# A minibinder on the surface of a predicted kinase

The binder covers a patch of a predicted kinase formed by the end of a helix, the loop and strand that follow it, and the C-terminal tail. This surface offers aromatic rings, small nonpolar side chains and exposed backbone groups. The effects on binding described here, like the structures, come from computation, and experiments might show otherwise.

Target sequence: MLIVFSGLPGTGKSTLAKALATHLQAVYLRIDSIEQALRNAAPGQAVGSSGYRVANAIARDNLKAARIVIADCVNPVAESRQAWADSAAQAWCPLLDVQIICSDPEQHRQRVESRISEVPGLVMPDWQSVMAHEYEPWPQAPLTLDTARLSVDAALALLVAHVAAYPQVRT

Starting sequence of the 80-residue binder: SYVNINLTQMYAMGKTAYEATDPDDLELGLERMEILIRSMSPEQKRELRRHVERELRKAKKPSEKAAAREILRIIAEASQ

A model of the two together, with the target as the first chain:
């Protein structure tokens, strides 16, 4: 099973993705970690789509090996969203897309401005950068969780319940 | 419990399995597809059947035809 967390920085996406990965003993893929490693390896080169390409390749291998994979990314555009769907299909696994939003602009801003990076060398975006970040509207996302209205524990309980409805493809 | 599986994705899974160069991938793909299709509701299976029948009429590649026929076979067996 592939589970893809999508949302802007500061929505609480990574907190939920890590908590669910711990609960499921899943493979956790953080695109920020991959992209920072790529920048460190080739300073001055644009990362482009390389972080997502690496993550999708690793996801497919782990899904074929009957592991649950959790991807943690912004996932801002139809192209990146489709690439995750293609990877799940190529590994013959179900996909759960989880969109994380924070509908209270003040809570969202406070989270962005108070965050400390868990990724060594990663420069955290300021509020203006987050508000300007490309994110194509996704009203049709299969699951949308609003961290302005849900606690972490409540959101995790909903996630666990949704995952439990999926078949196990352990062959 | 039934899962909401995308019909286009199910057909794409079949095509990917029959286009695989590794025989272990073909076997894995067909086994997983059967698990997923059998987990679908009767209504989802009917919708998948209709979708795949349309795709079979348009199919030009051997992999497309094989994928469509295999999915239809699984649905027929699962609906008995």
């Amino acid at each position: 099973m592939l589970i893809v967390f999508s949302g802007l920085p500061g929505t609480g996406k990574s907190t939920l993705a890590k908590a669910l990965a711990t609960h499921l003993q899943a493979v956790y893929l953080r695109i920020d970690s991959i992209e920072q490693a790529l920048r460190n390896a080739a300073p001055g080169q644009a990362v482009g789509s390389s972080g997502y390409r690496v993550a999708n390749a690793i996801a497919r291998d782990n899904l074929k090996a009957a592991r649950i994979v959790i991807a943690d990314c912004v996932n801002p555009v139809a192209e990146s969203r489709q690439a995750w769907a293609d990877s799940a299909a190529q590994a013959w696994c179900p996909l759960l897309d989880v969109q994380i939003i924070c509908s209270d602009p003040e809570q969202h801003r406070q989270r962005v401005e108070s965050r400390i990076s868990e990724v060594p060398g990663l420069v955290m975006p300021d509020w203006q950068s987050v508000m300007a970040h490309e994110y194509e509207p996704w009203p049709q996302a299969p699951l949308t969780l609003d961290t302005a209205r849900l606690s972490v524990d409540a959101a995790l309980a909903l996630l666990v319940a949704h995952v439990a409805a999926y078949p196990q493809v352990r062959t | 419990s039934y899962v909401n599986i995308n019909l286009t994705q199910m057909y794409a899974m079949g095509k990917t399995a029959y286009e695989a160069t590794d025989p272990d991938d073909l076997e894995l793909g067909l086994e997983r597809m059967e698990i997923l299709i059998r987990s679908m509701s009767p209504e989802q299976k009917r919708e998948l059947r209709r979708h795949v029948e349309r795709e079979l009429r348009k199919a030009k590649k051997p992999s497309e035809k094989a994928a469509a026929r295999e999915i239809l076979r699984i649905i027929a067996e699962a609906s008995q």

Initially, the binder's helices 1 and 2 meet around the target's Trp92, while its N-terminal loop and the far end of helix 2 reach the target's tail. Each round modifies the baseline, the best design up to that point.

## The helices around the target's Trp92

In round 1, E31R+R32F is predicted to bind much more weakly, and no reliable binding arrangement emerges. In the baseline, the binder's Arg32 hydrogen-bonds to the target's backbone at Leu63, Lys64, Ala91 and Val169, whereas its helix 2 neighbor Glu31 only grazes the target's Thr171. Phenylalanine cannot donate those bonds, a plausible cause, although the charge reversal at 31 may contribute.

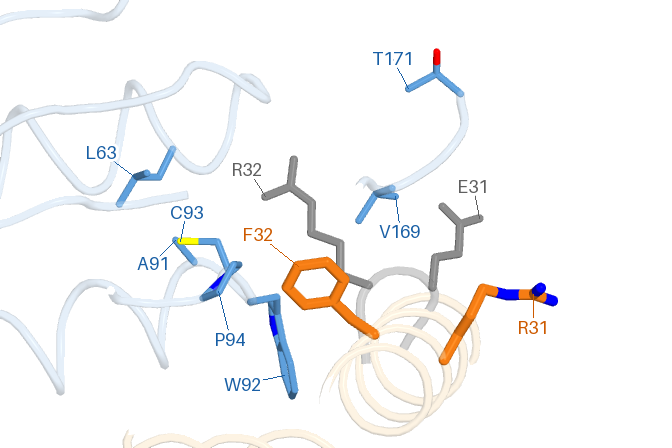
R32F and E31R near the target's Leu63, Ala91, Trp92 and Val169, with old side chains gray, new ones orange and target residues blue. In every panel, a dashed line is a polar contact in that particular model; only those that persist from model to model count as bonds in the text.

Round 2, M13V+L28Q, is expected to reduce affinity sharply. The binder's Met13, in helix 1, rests against the target's Ala89 and Trp92, and Leu28, in helix 2, lies against the target's Lys64, Trp92 and Thr171. A shorter valine and a polar glutamine could both weaken this nonpolar cover, but the variant's placement is too uncertain to tell.

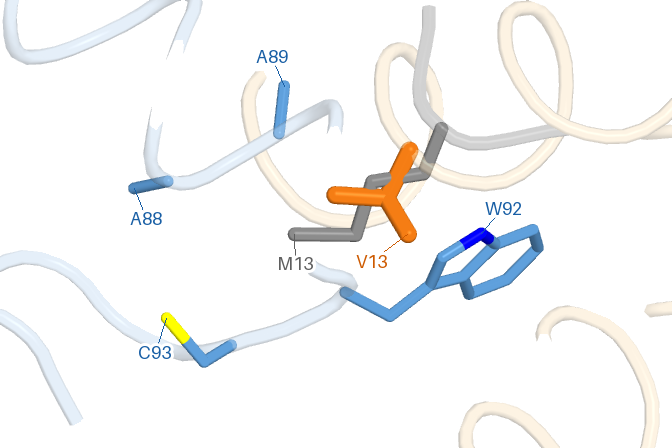
M13V beside the target's Ala88, Ala89, Trp92 and Cys93.

With A17H+R32Q, round 3 is also predicted to bind far more weakly and yields no dependable structure of the complex. Histidine may crowd the target's Trp92, which the binder's small Ala17 touches from helix 1. Glutamine can donate hydrogen bonds at 32 but lacks arginine's reach and charge.

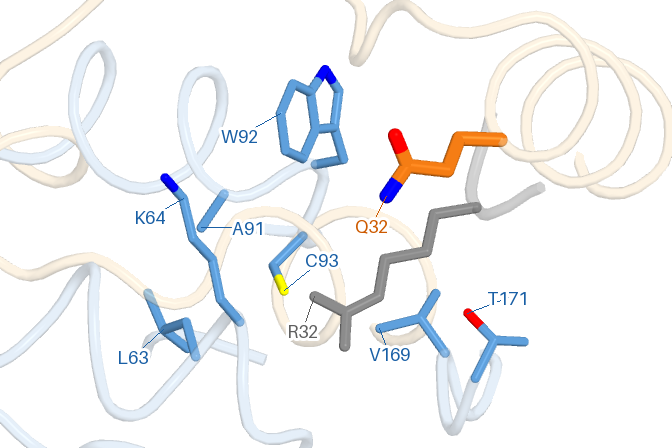
R32Q, with the variant superimposed on the earlier pose, near the target's Leu63, Lys64, Ala91 and Trp92.

Round 4 introduces T16D+L28M, which is expected to reduce affinity greatly. The binder's Thr16 contacts the target's Gln90 and Trp92, so aspartate would put a charge beside an aromatic ring. Methionine keeps position 28 nonpolar but alters its shape. With no trustworthy model of the bound variant, either change could be responsible.

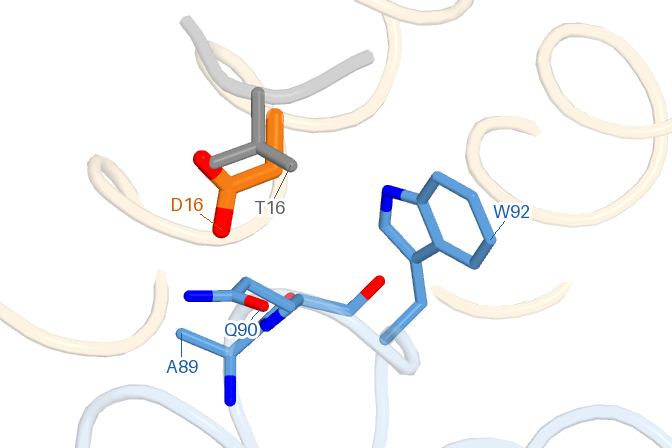
T16D beside the target's Ala89, Gln90 and Trp92.

## The end of helix 2 and outlying positions

In round 5, S39A+E47I is predicted to bind more weakly. Binder residue 39 touches the target's Pro167 as either serine or alanine, and residue 47, in helix 3, has no lasting contact in either form. The binder nevertheless shifts. Its Asn6 gains contacts with the target's Leu95 and Asp97, while its Asp25 loses a salt bridge to the target's Lys64 and its Met13 loses a backbone hydrogen bond to the target's Trp92. The local contacts do not explain this movement.

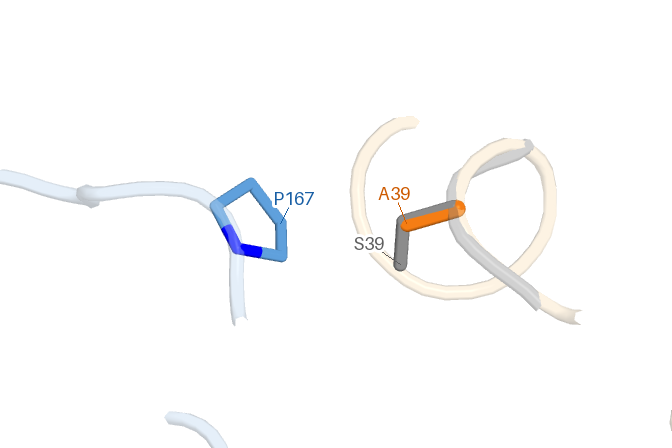
S39A beside the target's Pro167, with the old binder superimposed on the new pose.

Round 6, Y11A+Y18M, is expected to enhance affinity and becomes the baseline. Neither helix 1 position engages the target steadily, before or after. Elsewhere, the binder's Ile5 gains contact with the target's Pro167, and its Arg32 gives up the hydrogen bond to the target's Val169. Replacing the bulky tyrosines may help indirectly, through the way the binder's helices settle.

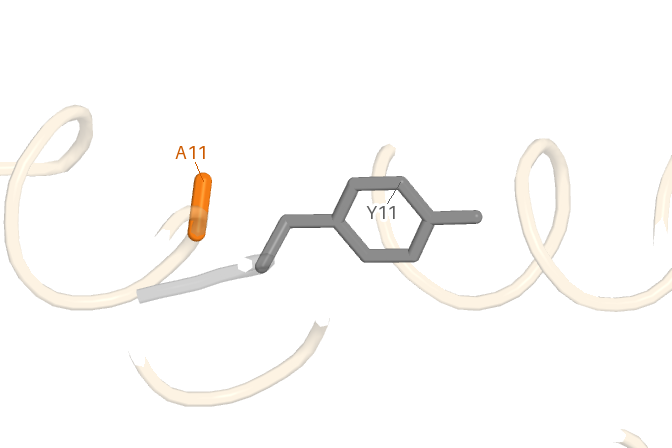
Y11A, with no target residue close enough to be drawn.

## Helix 2 and the N-terminal loop

G29W+R32K, in round 7, is predicted to bind much more weakly, leaving the binder's position unresolved. Its Gly29 lies just within reach of the target's Trp92, where a tryptophan may not fit. Lysine preserves the charge at 32 but lacks the broad guanidinium group with which arginine bonds to the target's backbone at Leu63, Lys64 and Ala91. Charge alone may be insufficient, though the added bulk at 29 confounds that inference.

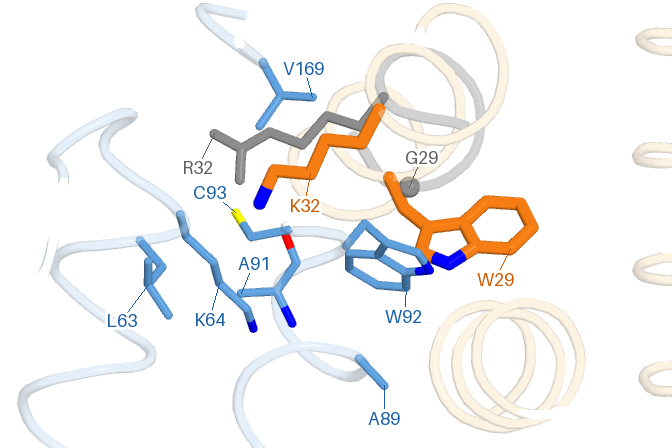
R32K and G29W, with the variant superimposed on the earlier pose, near the target's Leu63, Lys64, Ala91 and Trp92.

A large reduction in affinity is expected from I5V+A12D in round 8. The binder's Ile5, in the N-terminal loop, reaches the target's Pro94 and Pro167, whereas the shorter valine holds neither. In helix 1, Ala12 brushes the target's Ala89, but aspartate makes no stable contact. Both changes remove nonpolar contact, which probably accounts for the decline.

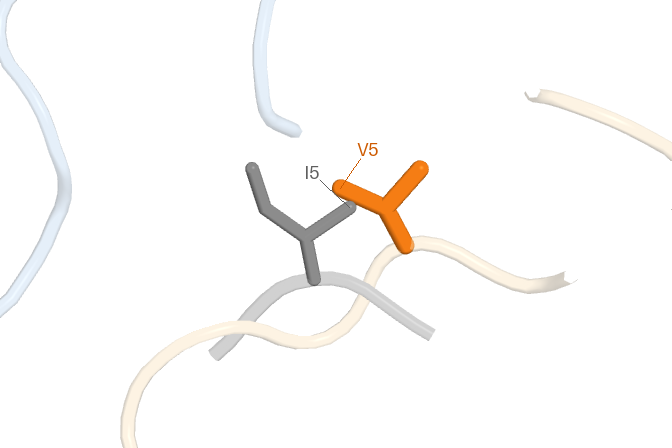
I5V, with the old binder superimposed on the new pose and no target residue near enough to draw.

Round 9, D25N+I35S, is predicted to bind far more weakly. Asparagine at binder position 25 still touches the target's Trp92 but, being neutral, forfeits the salt bridge to the target's Lys64. Further along helix 2, serine loses the contact that Ile35 makes with the target's Val169. The binder's Ile5 also leaves the target's Pro167, suggesting a looser hold on the tail.

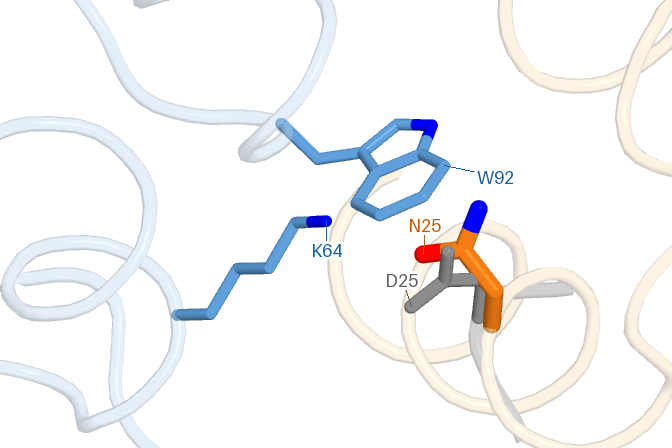
D25N beside the target's Lys64 and Trp92.

## The target-facing side of helix 1

In round 10, Q9T+A17G+L28R is expected to reduce affinity severely, and no convincing complex forms in the model. In this baseline, the binder's Gln9 hydrogen-bonds to the backbone of the target's Leu95, which threonine may be too short to reach. Glycine removes the methyl group that binder residue 17 presents to the target's Trp92, and arginine at 28 brings positive charge toward the target's Lys64. Their separate effects are unknown.

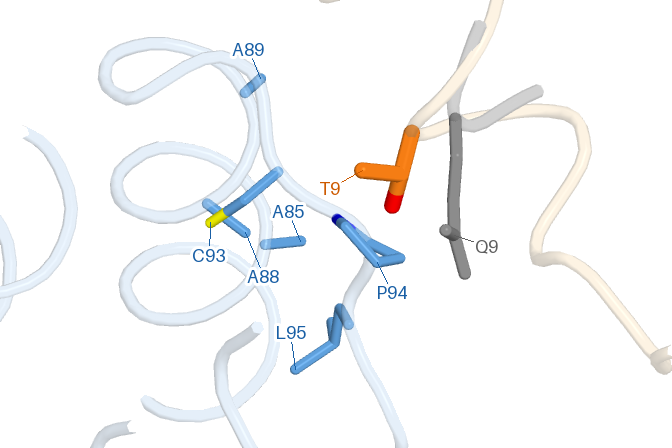
Q9T near the target's Ala85, Ala89, Pro94 and Leu95.

Round 11, Q9G+A66S, is predicted to bind more tightly and is carried forward. Glycine at binder position 9 surrenders the hydrogen bond and only skims the target's Ala85, Ala89 and Leu95. Residue 66, in helix 4, stays out of steady contact. The binder's Asn6 now lies against the target's Leu95 and hydrogen-bonds to its Asp97, while the binder's Ile5 meets the target's Tyr166. Removing the glutamine may let the loop settle closer, although the changes are not tested separately. Among the contacts lost is the salt bridge from the binder's Asp25 to the target's Lys64, which therefore appears dispensable.

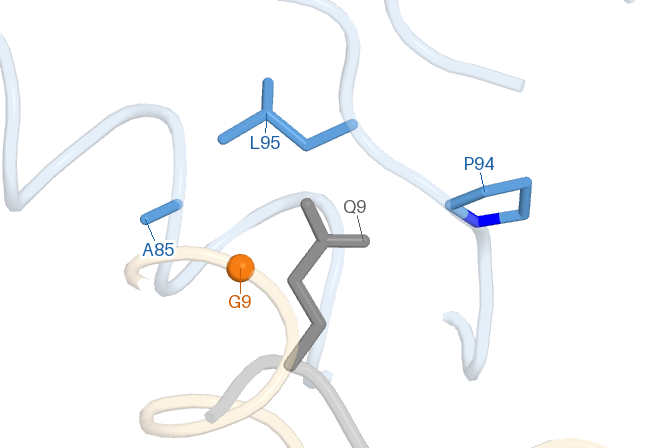
Q9G near the target's Ala85, Pro94 and Leu95.

## Between the target's Trp92 loop and its tail

With A11F+S39A, round 12 is expected to reduce affinity. The binder's Phe11 finds no stable partner on the target, and its Ala39 keeps the contact with the target's Pro167. Elsewhere, hydrogen bonds disappear between the binder's Asp25 and the target's Trp92, and between the binder's Arg32 and the target's Ala91. An indirect cost of aromatic bulk at 11 would agree with round 6, but remains an inference.

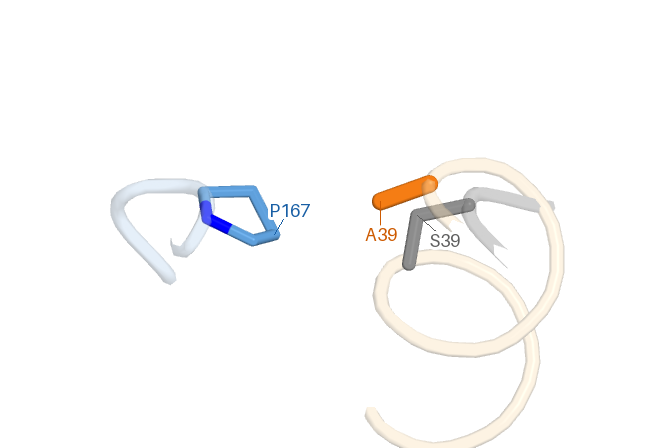
S39A beside the target's Pro167.

Round 13, A20V+D25E, is predicted to bind about as tightly as the baseline, which is retained. Valine at binder loop position 20 adds a contact with the target's Trp92. The longer glutamate at 25 still touches that residue but loses aspartate's hydrogen bonds to it, and the binder's Arg32 loses a bond to its backbone. The nonpolar gain may offset the polar losses.

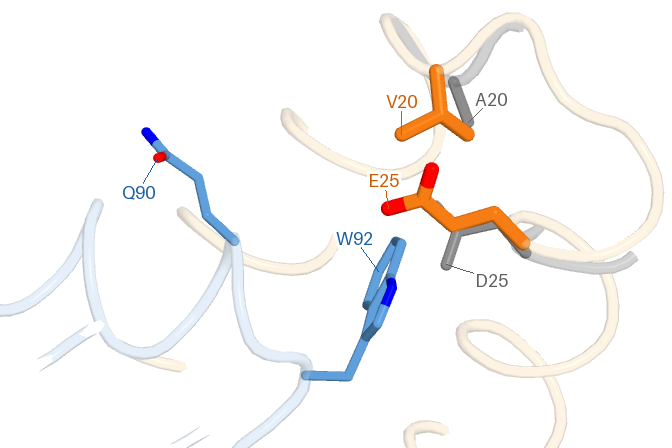
D25E and A20V near the target's Gln90 and Trp92.

In round 14, N4D+S39A+P62E is expected to enhance affinity and becomes the baseline. The binder's Asn4 makes only glancing contact with the target's Pro142 and Tyr166, whereas Asp4 forms a backbone hydrogen bond with Tyr166 that may steady the loop. The binder's Ala39 again touches the target's Pro167, and residue 62, in helix 4, has no persistent contact in either form. Since S39A also appears in two variants with weaker predicted binding, it cannot be credited on its own.

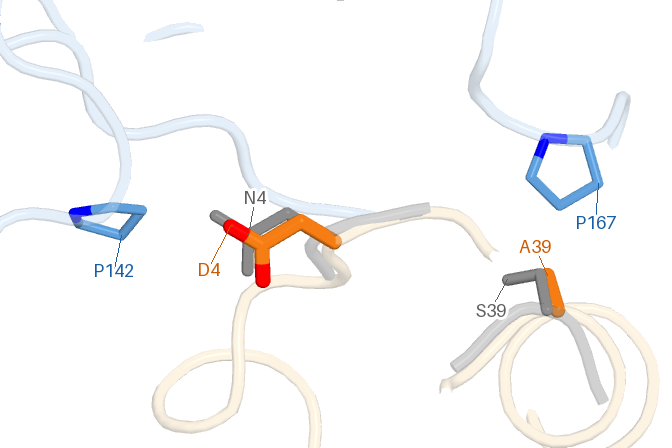
N4D and S39A near the target's Pro142 and Pro167.

D4S+D25E, in round 15, is predicted to bind more weakly. Serine at binder position 4 preserves the backbone hydrogen bond with the target's Tyr166, so that bond does not require aspartate. The binder's Glu25 keeps a hydrogen bond to the target's Trp92 but loses the backbone bond and the close packing, and the binder's Leu28 also leaves the ring. Glutamate may fit this site less well, here without Val20 to compensate.

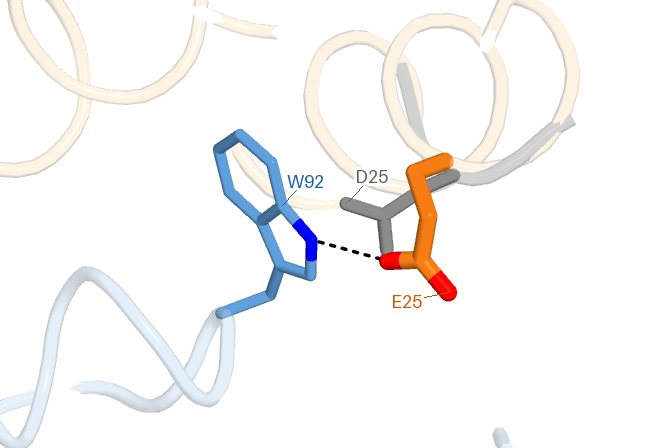
D25E beside the target's Trp92.

Round 16, V3S+T16S, is expected to reduce affinity markedly. Serine at binder position 3 loses valine's contacts with the target's Ala165 and Tyr166, and serine at 16 retains the target's Trp92 but not Ala89. The binder's Asp4 and Asn6 lose their hydrogen bonds to the target as well, suggesting that the loop comes loose. Renewed bonds from the binder's Arg32 to the target's Leu63 and Lys64 apparently fail to compensate.

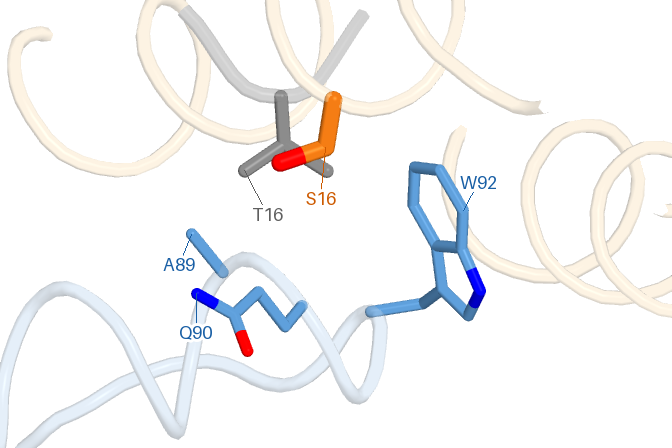
T16S beside the target's Ala89, Gln90 and Trp92.

## What the target wants from a binder

The best design comes from round 14 and combines Y11A+Y18M, Q9G+A66S and N4D+S39A+P62E. It is predicted to bind much more tightly than the starting design, with a confidently modelled interface.

Final sequence: SYVDINLTGMAAMGKTAMEATDPDDLELGLERMEILIRAMSPEQKRELRRHVERELRKAKKESEKSAAREILRIIAEASQ

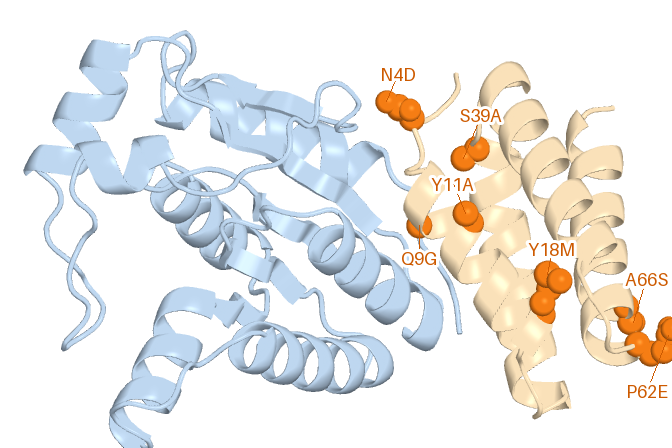
The final complex, with the target pale blue, the binder pale orange and side chains that differ from the start shown as orange spheres.

Because every round combines changes, preferences at single positions remain inferences. The predictions favor enclosing the target's Trp92 with the binder's Met13, Thr16, Ala17 and Leu28, which supply closely fitted, largely nonpolar surfaces. They also favor a short acidic residue at binder position 25 to hydrogen-bond with that tryptophan, and arginine at 32 to reach the target's backbone at Ala91.

Along the target's tail, the predictions favor hydrophobic binder residues: Val3 and Ile5 against the target's Tyr166, and Ile35 and Leu36 against its Pro167. The binder's loop adds a backbone hydrogen bond from Asp4 to the target's Tyr166 and a hydrogen bond from Asn6 to the target's Asp97. Glycine at binder position 9 and alanine at 11 accompany predicted gains. The changes to avoid in the binder are replacing Arg32, adding charge at 12, 16 or 28, adding bulk at 17 or 29, and trimming the hydrophobic side chains at 3, 5, 13 or 35.